# Side-chain swaps in an antibody Fv against a Bifidobacterium sugar transferase

The target, a Bifidobacterium sugar transferase or one domain of it: MAIIINDYQPKGDETVEVQFPGSKTRYKVKSPDALTIGDLRAITSGDIDCFYTLFPAEAHPLLDQLHPEQLNGFITAWTGSPKD

The starting antibody Fv: VH: QVQLQQSDAELVKPGASVKISCKASGYNTILYPIHWVKQKPEQGLEWIGYIIPFNSITKYNEKFKGKATLTADKSSSTAYMQLNSLTSEDSAVYFCKMKRYSYWGQGTTLTVSS VL: DIVMTQSQKFMSTSLGNRVSVTCKASQNVDDDVAWFQQKPGQSPKTLIYSASTRHSGVPDRFTGSGSGTDFTLTINNVQSEDLAEYFCQQDDSVPVTFGGGTKLEIK

In silico complex, binder last:
Amino acid sequence: MAIIINDYQPKGDETVEVQFPGSKTRYKVKSPDALTIGDLRAITSGDIDCFYTLFPAEAHPLLDQLHPEQLNGFITAWTGSPKD
Amino acid sequence: QVQLQQSDAELVKPGASVKISCKASGYNTILYPIHWVKQKPEQGLEWIGYIIPFNSITKYNEKFKGKATLTADKSSSTAYMQLNSLTSEDSAVYFCKMKRYSYWGQGTTLTVSS
Amino acid sequence: DIVMTQSQKFMSTSLGNRVSVTCKASQNVDDDVAWFQQKPGQSPKTLIYSASTRHSGVPDRFTGSGSGTDFTLTINNVQSEDLAEYFCQQDDSVPVTFGGGTKLEIK
């Protein structure tokens, strides 16, 4: 008897769009529900709250320019947490 | 399926502190806010605050700043609420809840008695 | 702070009737409203989230409607087990706030 892992059924949109200050480009980022175990390991294993793996490499310099408050604002919106 | 399991009821003396836990089961639960809510008999529900476990972002109801401290341990998917300088006004049932899966914890009864 | 007002603290009805519980927000909260049921001695149970989406396992006689500032929980074909208190909640912005509750009695 084999254990069959069924296909994942998304519960909502699999991505959200993120636009950085000073850029017109919108980057698609996986929603929290769409993260795989590998994604979770990547973002929780970093010492500096690294979300870089959620973004393509060309967006990383834009992440480097964020103040911590701006990153927290993104995380609040991304997780569906109540606004300030 | 996500479940929230809270720590057992507490009976404590005025002036003491208590730390209530809320363990979330399931994948990706550390990415979502764990809210804390107070309910006294014959009174409504009061929101205390939330914490997002994986990065410890917290927000507090102004009424509970200085009274409550929210922390989390992302490796165990557990959120904690510490209540300080307890008085009889802090006697209540405290719930954790998670919006994402529409779950409430079973509640933790705190009794502050001299 | 956003005040959530449930103008009726008590409601009484008979089995099989339709009852509506109302909730008014002091400012726009989009559809960021949930409805909870709490029976005596129990934890709240989520009935409705996002104003109109029924939580898994909730009977379809419970429906939520509204957006912006005016929200309604409707219970069709009221059953004896619906004896409970009902709360609305907004979580559009901090602080998260709850309505004062509406106690439903079944004659």
């Amino acid at each position: 008897m084999a254990i069959i892992i069924n296909d994942y059924q998304p519960k909502g949109d699999e991505t959200v769009e993120v636009q950085f200050p000073g850029s017109k480009t919108r980057y698609k980022v996986k929603s929290p529900d769409a993260l795989t175990i590998g994604d979770l390991r990547a973002i929780t294993s970093g010492d500096i709250d690294c979300f870089y793996t959620l973004f393509p490499a060309e967006a990383h310099p834009l992440l480097d320019q964020l103040h911590p408050e701006q990153l927290n604002g993104f995380i609040t919106a991304w997780t569906g947490s109540p606004k300030d | 399926q996500v479940q929230l399991q809270q720590s057992d009821a507490e009976l404590v003396k005025p002036g003491a502190s208590v730390k209530i836990s809320c363990k979330a089961s399931g994948y990706n639960t550390i990415l979502y806010p764990i809210h804390w809510v107070k309910q006294k008999p014959e009174q409504g529900l009061e929101w205390i605050g939330y914490i997002i476990p994986f990065n410890s972002i917290t927000k507090y109801n102004e009424k509970f700043k200085g009274k409550a401290t929210l922390t989390a341990d992302k490796s165990s998917s557990t959120a904690y609420m510490q209540l300080n300088s307890l008085t009889s006004e802090d006697s209540a049932v405290y719930f954790c809840k998670m919006k994402r899966y529409s779950y409430w914890g079973q509640g933790t009864t705190l009794t502050v008695s001299s | 702070d956003i005040v959530m007002t449930q103008s009726q603290k008590f409601m009484s009805t008979s089995l099989g009737n339709r009852v509506s519980v109302t909730c008014k927000a002091s400012q726009n909260v989009d559809d960021d409203v949930a409805w909870f049921q709490q029976k005596p001695g129990q934890s709240p149970k989520t009935l409705i989230y996002s104003a109109s989406t029924r939580h898994s396992g909730v009977p379809d006689r419970f429906t939520g409607s509204g957006s912006g500032t005016d929200f309604t929980l409707t219970i069709n074909n009221v059953q004896s087990e619906d004896l409970a208190e009902y709360f609305c909640q907004q979580d559009d912005s901090v602080p998260v706030t709850f309505g004062g509750g509406t106690k439903l009695e079944i004659k």

Antibody residues carry H: for the heavy chain or L: for the light chain, and target residues have no prefix. Numbering is sequential along each chain and follows no antibody scheme. All structures and binding outcomes here are computed, and none is measured.

The site spans several helices and the target's C-terminal tail. CDR-H1 faces the stretch from Pro32 to Leu40, with Asp33 also pairing with H:Arg100 of CDR-H3. CDR-H2 meets Phe51 and the helix from Asn72 to Thr79, while CDR-L3 runs along the tail from Pro82 to Asp84. Each design is made from, and compared with, the working design, meaning the best so far.

## Design 1: H:Y27F and H:F54M

Are H:Y27F and H:F54M together predicted to weaken or strengthen the grip on the target?

Result: Neither; the predicted grip is essentially unchanged. In CDR-H1, H:Phe27 lies against Ile37 as the tyrosine does. In CDR-H2, H:Met54 keeps the contact with Phe51 and trades Ile75 for Ile43. Both contacts stay hydrophobic, which may explain the tie. The starting Fv remains the working design.

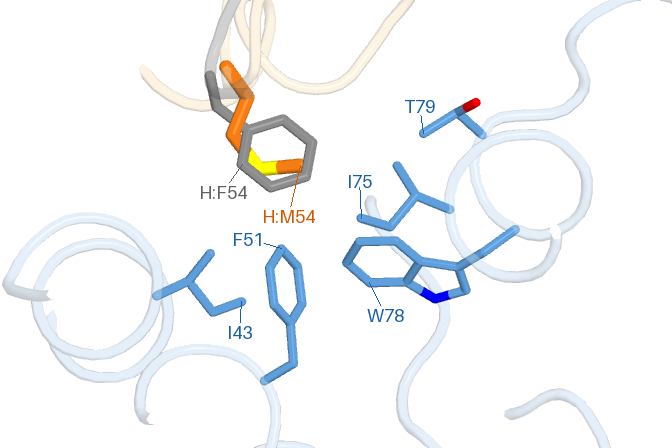
H:F54M near Ile43, Phe51 and Ile75, with the old side chain gray, the new one orange and target residues blue. Each close-up shows one of several predicted models, with close polar atoms joined by dashes; the discussion ignores those that don't recur across predictions.

## Design 2: H:I57Q

What does H:I57Q do to the modelled strength of the complex?

Result: It strengthens it in the model. H:Ile57, in CDR-H2, rests against Asn72 and Ile75, whereas glutamine hydrogen-bonds to Thr76. An amide probably suits this partly polar helix face better than a hydrocarbon does. The swap enters the working design.

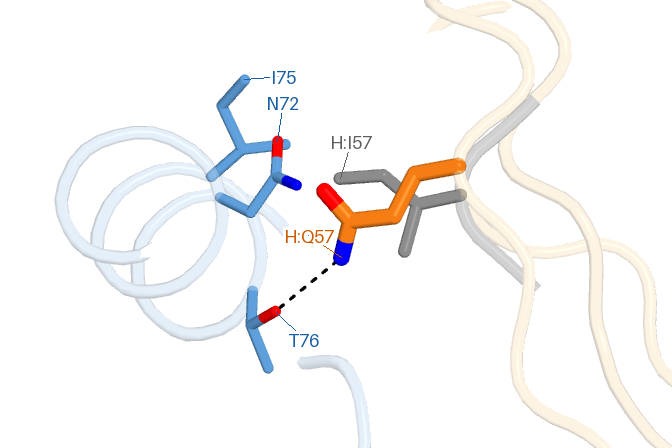
H:I57Q beside Asn72, Ile75 and Thr76.

## Design 3: H:I30L

Is the H:I30L variant predicted to be the better binder?

Result: No, it is predicted to be comparable. H:Ile30 in CDR-H1 only grazes Thr44, and leucine makes no lasting contact, so little seems to be at stake. Isoleucine stays.

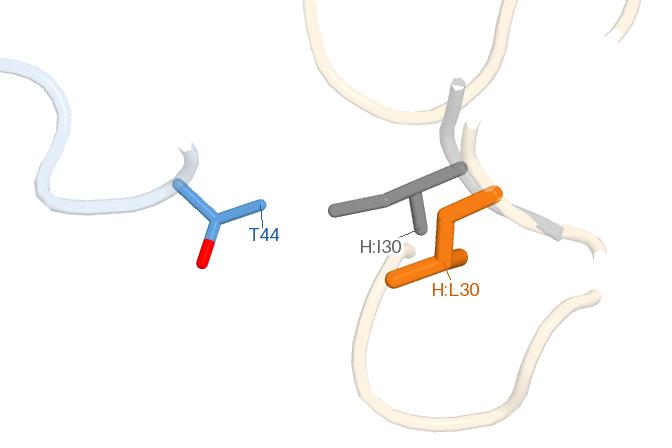
H:I30L near Thr44.

## Design 4: H:P33D and H:Y50G

Is the pairing of H:P33D and H:Y50G harmful or helpful?

Result: Harmful, according to the prediction. H:Asp33 in CDR-H1 keeps proline's contact with Ser81 and adds a hydrogen bond to it. Glycine in CDR-H2, however, loses the contacts H:Tyr50 makes with Ser81 and Pro82. A gap beside the tail or a poorly solvated charge could be responsible, and the two swaps cannot be separated. Neither is kept.

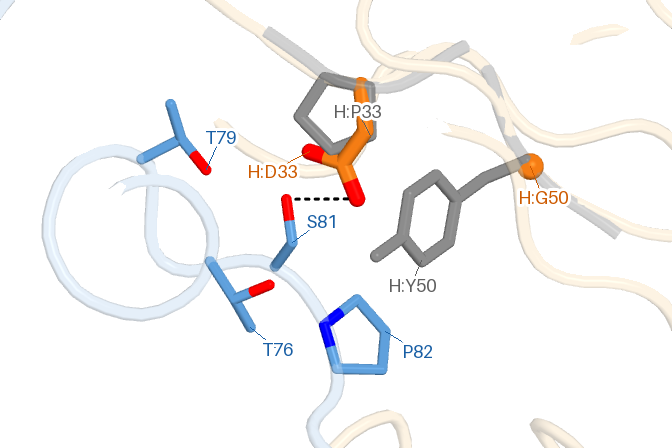
H:P33D and H:Y50G near Thr79, Ser81 and Pro82.

## Design 5: H:Y32D and H:Y101W

Which is expected to bind more strongly, the variant with H:Y32D and H:Y101W or the working design?

Result: The working design is predicted to be stronger. H:Tyr32 in CDR-H1 lies against Pro32 and hydrogen-bonds to Asp33, including its backbone. Aspartate loses all of this and may be repelled by Asp33. Neighbouring H:Leu31 also lets go of Leu35 and Leu40. In CDR-H3, H:Y101W merely exchanges a faint contact with Asp33 for one with Lys11. Position 32 is the likelier cause, though it is not isolated here, and both swaps are dropped.

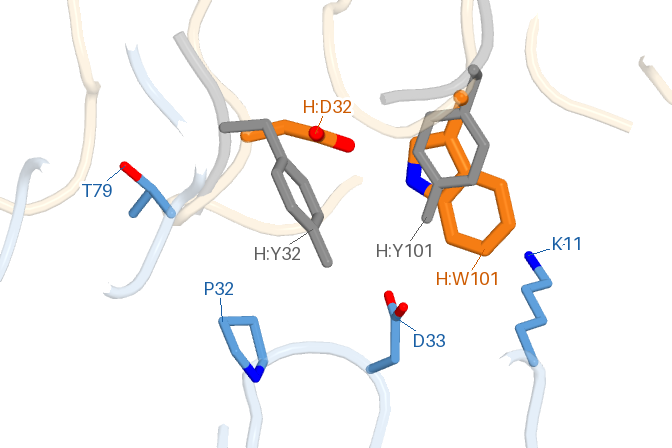
H:Y32D and H:Y101W near Lys11, Pro32 and Asp33.

## Design 6: H:F54V

Does H:F54V enhance predicted binding?

Result: No, predicted binding is about the same. The smaller valine keeps Phe51 but loses Ile43. Meanwhile H:Asn55 settles against Phe51 and H:Gln57 bonds to the Asn72 backbone, which may compensate. Phenylalanine stays.

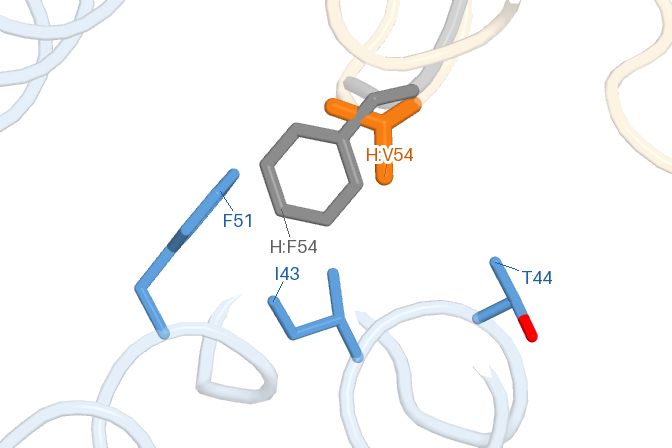
H:F54V beside Ile43 and Phe51.

## Design 7: H:Y27H

Does H:Y27H weaken or strengthen the modelled grip?

Result: It strengthens the modelled grip. Yet the smaller, more polar histidine gives up tyrosine's contact with Ile37 and finds no stable replacement, so the contacts do not explain the gain. The swap joins H:I57Q in the working design.

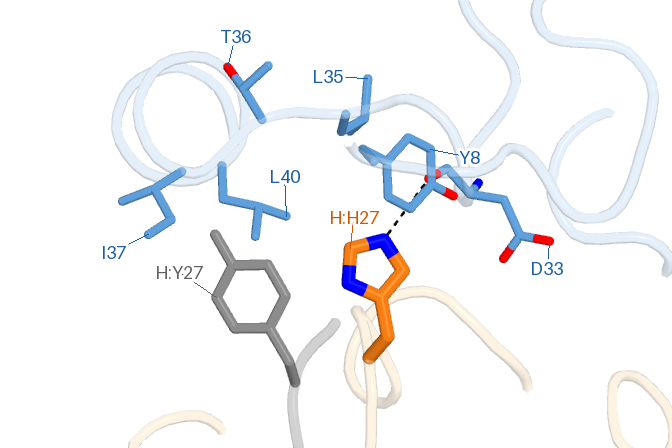
H:Y27H near Leu35, Ile37 and Leu40.

## Design 8: H:Y32P

What does H:Y32P do to the predicted strength of the complex?

Result: It weakens it greatly in the prediction. Proline retains none of tyrosine's contacts with Pro32 and Asp33. It cannot donate a hydrogen bond, and its constrained backbone may reshape CDR-H1: H:Leu31 leaves Leu40, while H:Asn28 moves against it. Tyrosine stays.

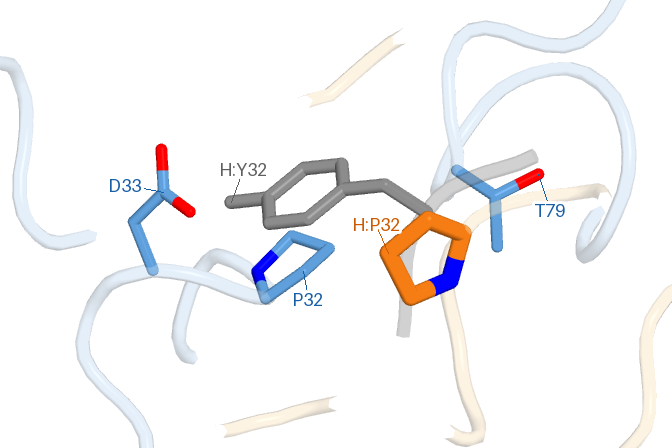
H:Y32P near Pro32, Asp33 and Thr79.

## Design 9: H:Q57L

Is the H:Q57L variant predicted to bind better?

Result: No, it is predicted to bind worse. Leucine leans on Ile75 but cannot form glutamine's hydrogen bond to Thr76. As with the original isoleucine, hydrophobic contact appears to be a poor substitute. Glutamine stays.

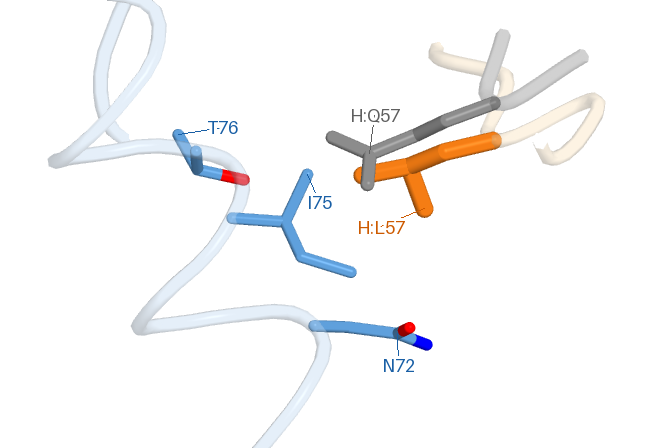
H:Q57L beside Asn72, Ile75 and Thr76.

## Design 10: L:S93R

Is L:S93R harmful or helpful?

Result: Neither, going by the prediction. L:Ser93 in CDR-L3 only brushes Pro82 and Lys83. Arginine lies along Lys83 and hydrogen-bonds to the Asp84 backbone, but it also brings two positive charges close together. These effects may cancel, and the swap is not kept.

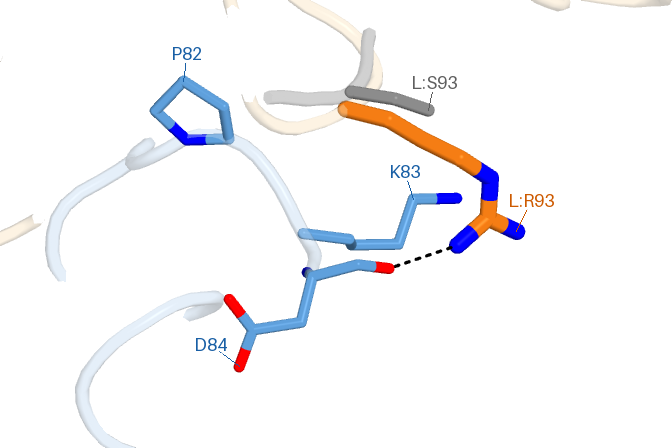
L:S93R beside Pro82, Lys83 and Asp84.

## Design 11: H:Y32W

How does H:Y32W rank against the working design?

Result: The working design is predicted to bind more strongly. Tryptophan covers Pro32, Asp33 and Thr79, but tyrosine's hydrogen bonds to Asp33 disappear, as does the one from H:Tyr101. Aromatic bulk alone seems insufficient here, so tyrosine stays.

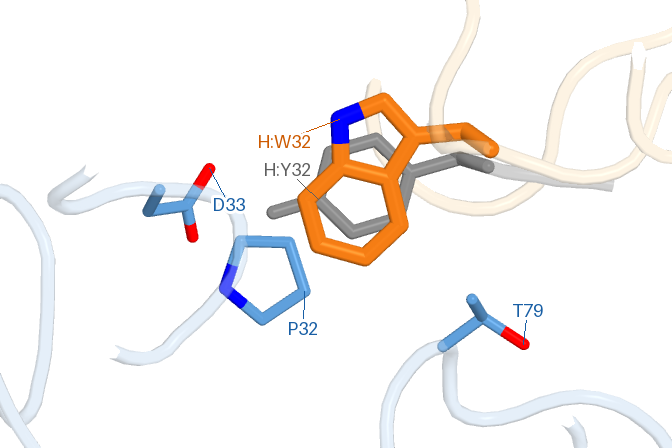
H:Y32W beside Pro32, Asp33 and Thr79.

## Design 12: H:Q57F

Does H:Q57F enhance binding in the model?

Result: No, it sharply reduces predicted binding. Phenylalanine loses the hydrogen bond to Thr76 and hardly reaches that residue. Its rigid ring may fit this helix face even less well than leucine does. Glutamine is retained.

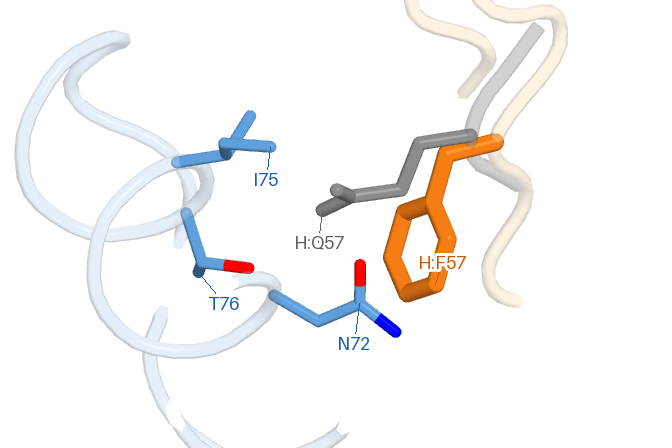
H:Q57F near Asn72, Ile75 and Thr76.

## Design 13: H:F54L

Is H:F54L expected to weaken or strengthen the grip?

Result: It is expected to weaken it. In the current working design H:Phe54 touches Ile43, Phe51 and Ile75, and leucine loses Ile75. Methionine and valine also lack that contact yet show no penalty in earlier backgrounds, so the contacts leave this drop unexplained. Phenylalanine stays.

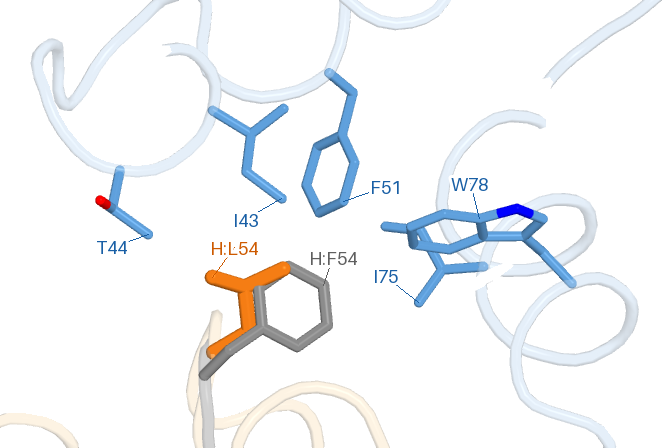
H:F54L among Ile43, Phe51 and Ile75.

## Design 14: H:N28R and L:V94A

What do H:N28R and L:V94A do to the computed strength of the complex?

Result: Together they raise the computed strength. H:Asn28 in CDR-H1 now only skims the target. The longer arginine lies against Tyr8 and Asp33 and hydrogen-bonds to the backbone of Pro32, Asp33 and Leu35, a natural role for a side chain rich in donors.

In CDR-L3, alanine gives up valine's contacts with Pro82 and Asp84 but keeps the backbone hydrogen bond with Lys83. Arginine is the more plausible source of the gain, although neither swap is tested alone. Both enter the working design.

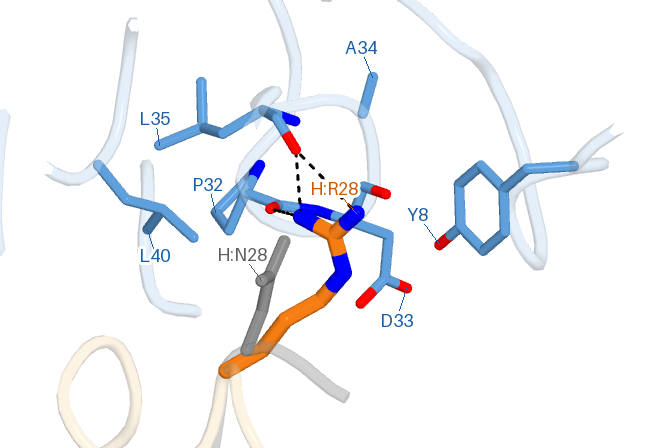
H:N28R beside Tyr8, Pro32, Asp33 and Leu35.

## Design 15: L:D92Y

Is the L:D92Y variant predicted to be the better binder?

Result: No, the two are predicted to be comparable. L:Asp92 in CDR-L3 forms a salt bridge with Lys83. Tyrosine instead lies against the lysine and hydrogen-bonds to it, while the bond between their backbones persists. The exchange seems even, and aspartate stays in the working design.

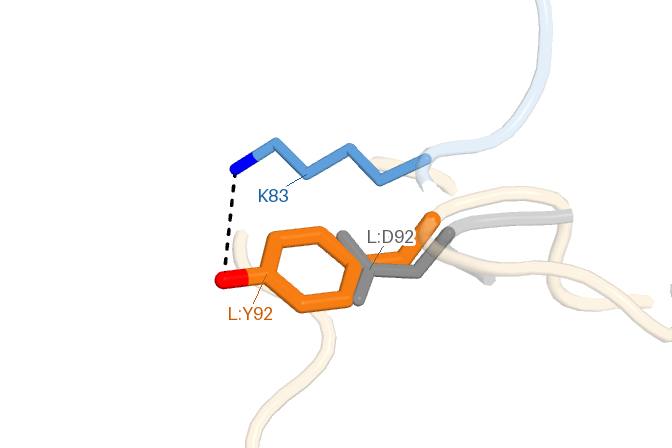
L:D92Y beside Lys83.

## Design 16: H:Y32Q

Is H:Y32Q harmful or helpful?

Result: Harmful, as modelled. Although glutamine can donate hydrogen bonds, it loses both Pro32 and Asp33 and only grazes Thr79. With the other replacements, this suggests that the position needs tyrosine's ring and hydroxyl together. The swap is dropped.

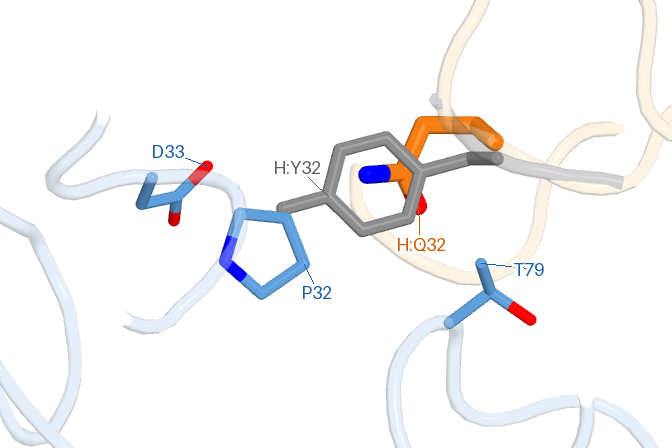
H:Y32Q near Pro32, Asp33 and Thr79.

## Design 17: H:H27Y, H:N55A and L:D92Y

Which is expected to bind more strongly, the variant with H:H27Y, H:N55A and L:D92Y or the working design?

Result: The variant is predicted to be stronger. H:His27 only brushes Leu40, and the restored tyrosine regains Ile37. In CDR-H2, H:Ala55 nestles against Phe51 and Ile75, which asparagine scarcely reaches. L:Tyr92 trades the salt bridge for close contact with Lys83 and keeps the backbone bond.

A small nonpolar residue plausibly suits the patch facing position 55. L:D92Y alone is neutral and histidine is the earlier preference at 27, but the gain cannot be assigned to any one swap. All three are carried forward.

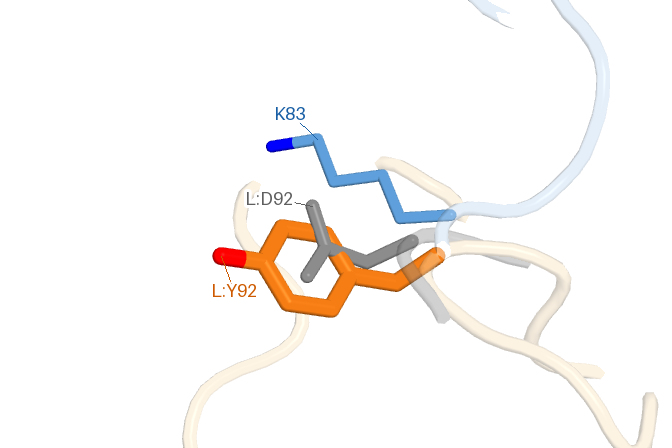
L:D92Y beside Lys83.

## Design 18: H:Y50N

Does H:Y50N enhance predicted binding?

Result: No, predicted binding is essentially unaltered. Asparagine replaces the ring's contacts with Ser81 and Pro82 by a hydrogen bond to Ser81, and H:Lys59 gains one to Thr76. These polar contacts may offset the lost packing. Tyrosine stays.

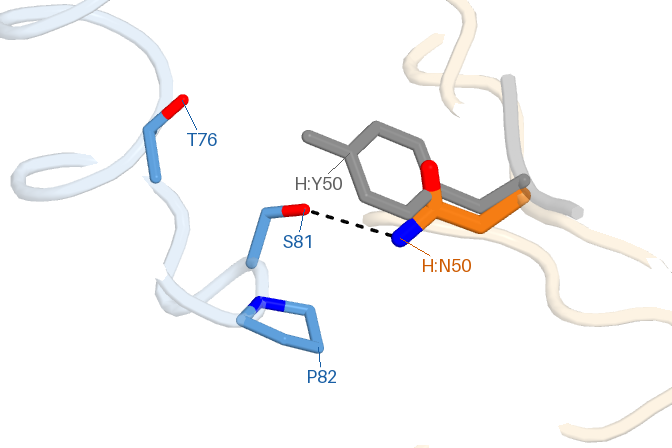
H:Y50N near Thr76, Ser81 and Pro82.

## The final design

The best overall is design 17: VH: QVQLQQSDAELVKPGASVKISCKASGYRTILYPIHWVKQKPEQGLEWIGYIIPFASQTKYNEKFKGKATLTADKSSSTAYMQLNSLTSEDSAVYFCKMKRYSYWGQGTTLTVSS VL: DIVMTQSQKFMSTSLGNRVSVTCKASQNVDDDVAWFQQKPGQSPKTLIYSASTRHSGVPDRFTGSGSGTDFTLTINNVQSEDLAEYFCQQDYSAPVTFGGGTKLEIK

It differs from the start by H:N28R, H:N55A, H:I57Q, L:D92Y and L:V94A, with position 27 back at tyrosine. It is predicted to bind far better than the starting Fv, and its interface is modelled with confidence.

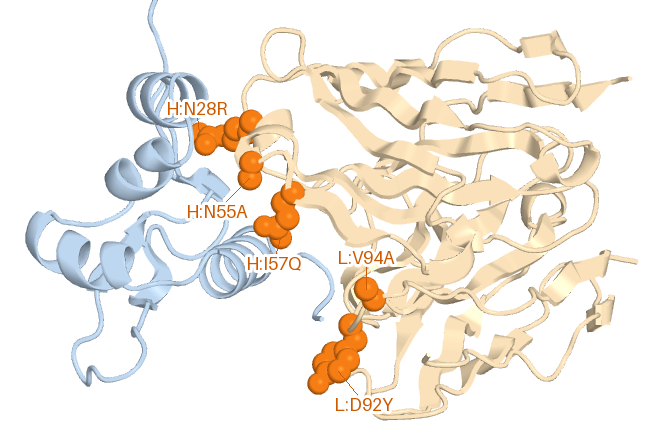
The final complex, with the target pale blue, the binder pale orange and side chains that differ from the start as orange spheres.

## What this target wants from a binder

The predictions most clearly favor H:Tyr32, with its ring against Pro32 and its hydroxyl at Asp33, and H:Gln57, which hydrogen-bonds to Thr76. They argue against proline, tryptophan, glutamine and probably aspartate at heavy position 32, and against hydrophobic side chains at 57.

Around Asp33, the favored design supplies donors and positive charge: H:Arg100 forms a salt bridge, and H:Arg28, introduced alongside another swap, reaches the target backbone. The patch of Ile43, Phe51, Ile75 and Trp78 receives nonpolar side chains from H:Phe54 and H:Ala55. Valine is tolerated at 54, whereas leucine is disfavored. Position 27 shows no settled preference.

Along the tail, backbone hydrogen bonds from L:Tyr92 and L:Ala94 to Lys83 persist through the side-chain changes, and neither tyrosine at 92 nor arginine at 93 brings a predicted gain alone. Heavy position 50 accepts tyrosine or asparagine against Ser81, but the predictions disfavor glycine there combined with aspartate at 33.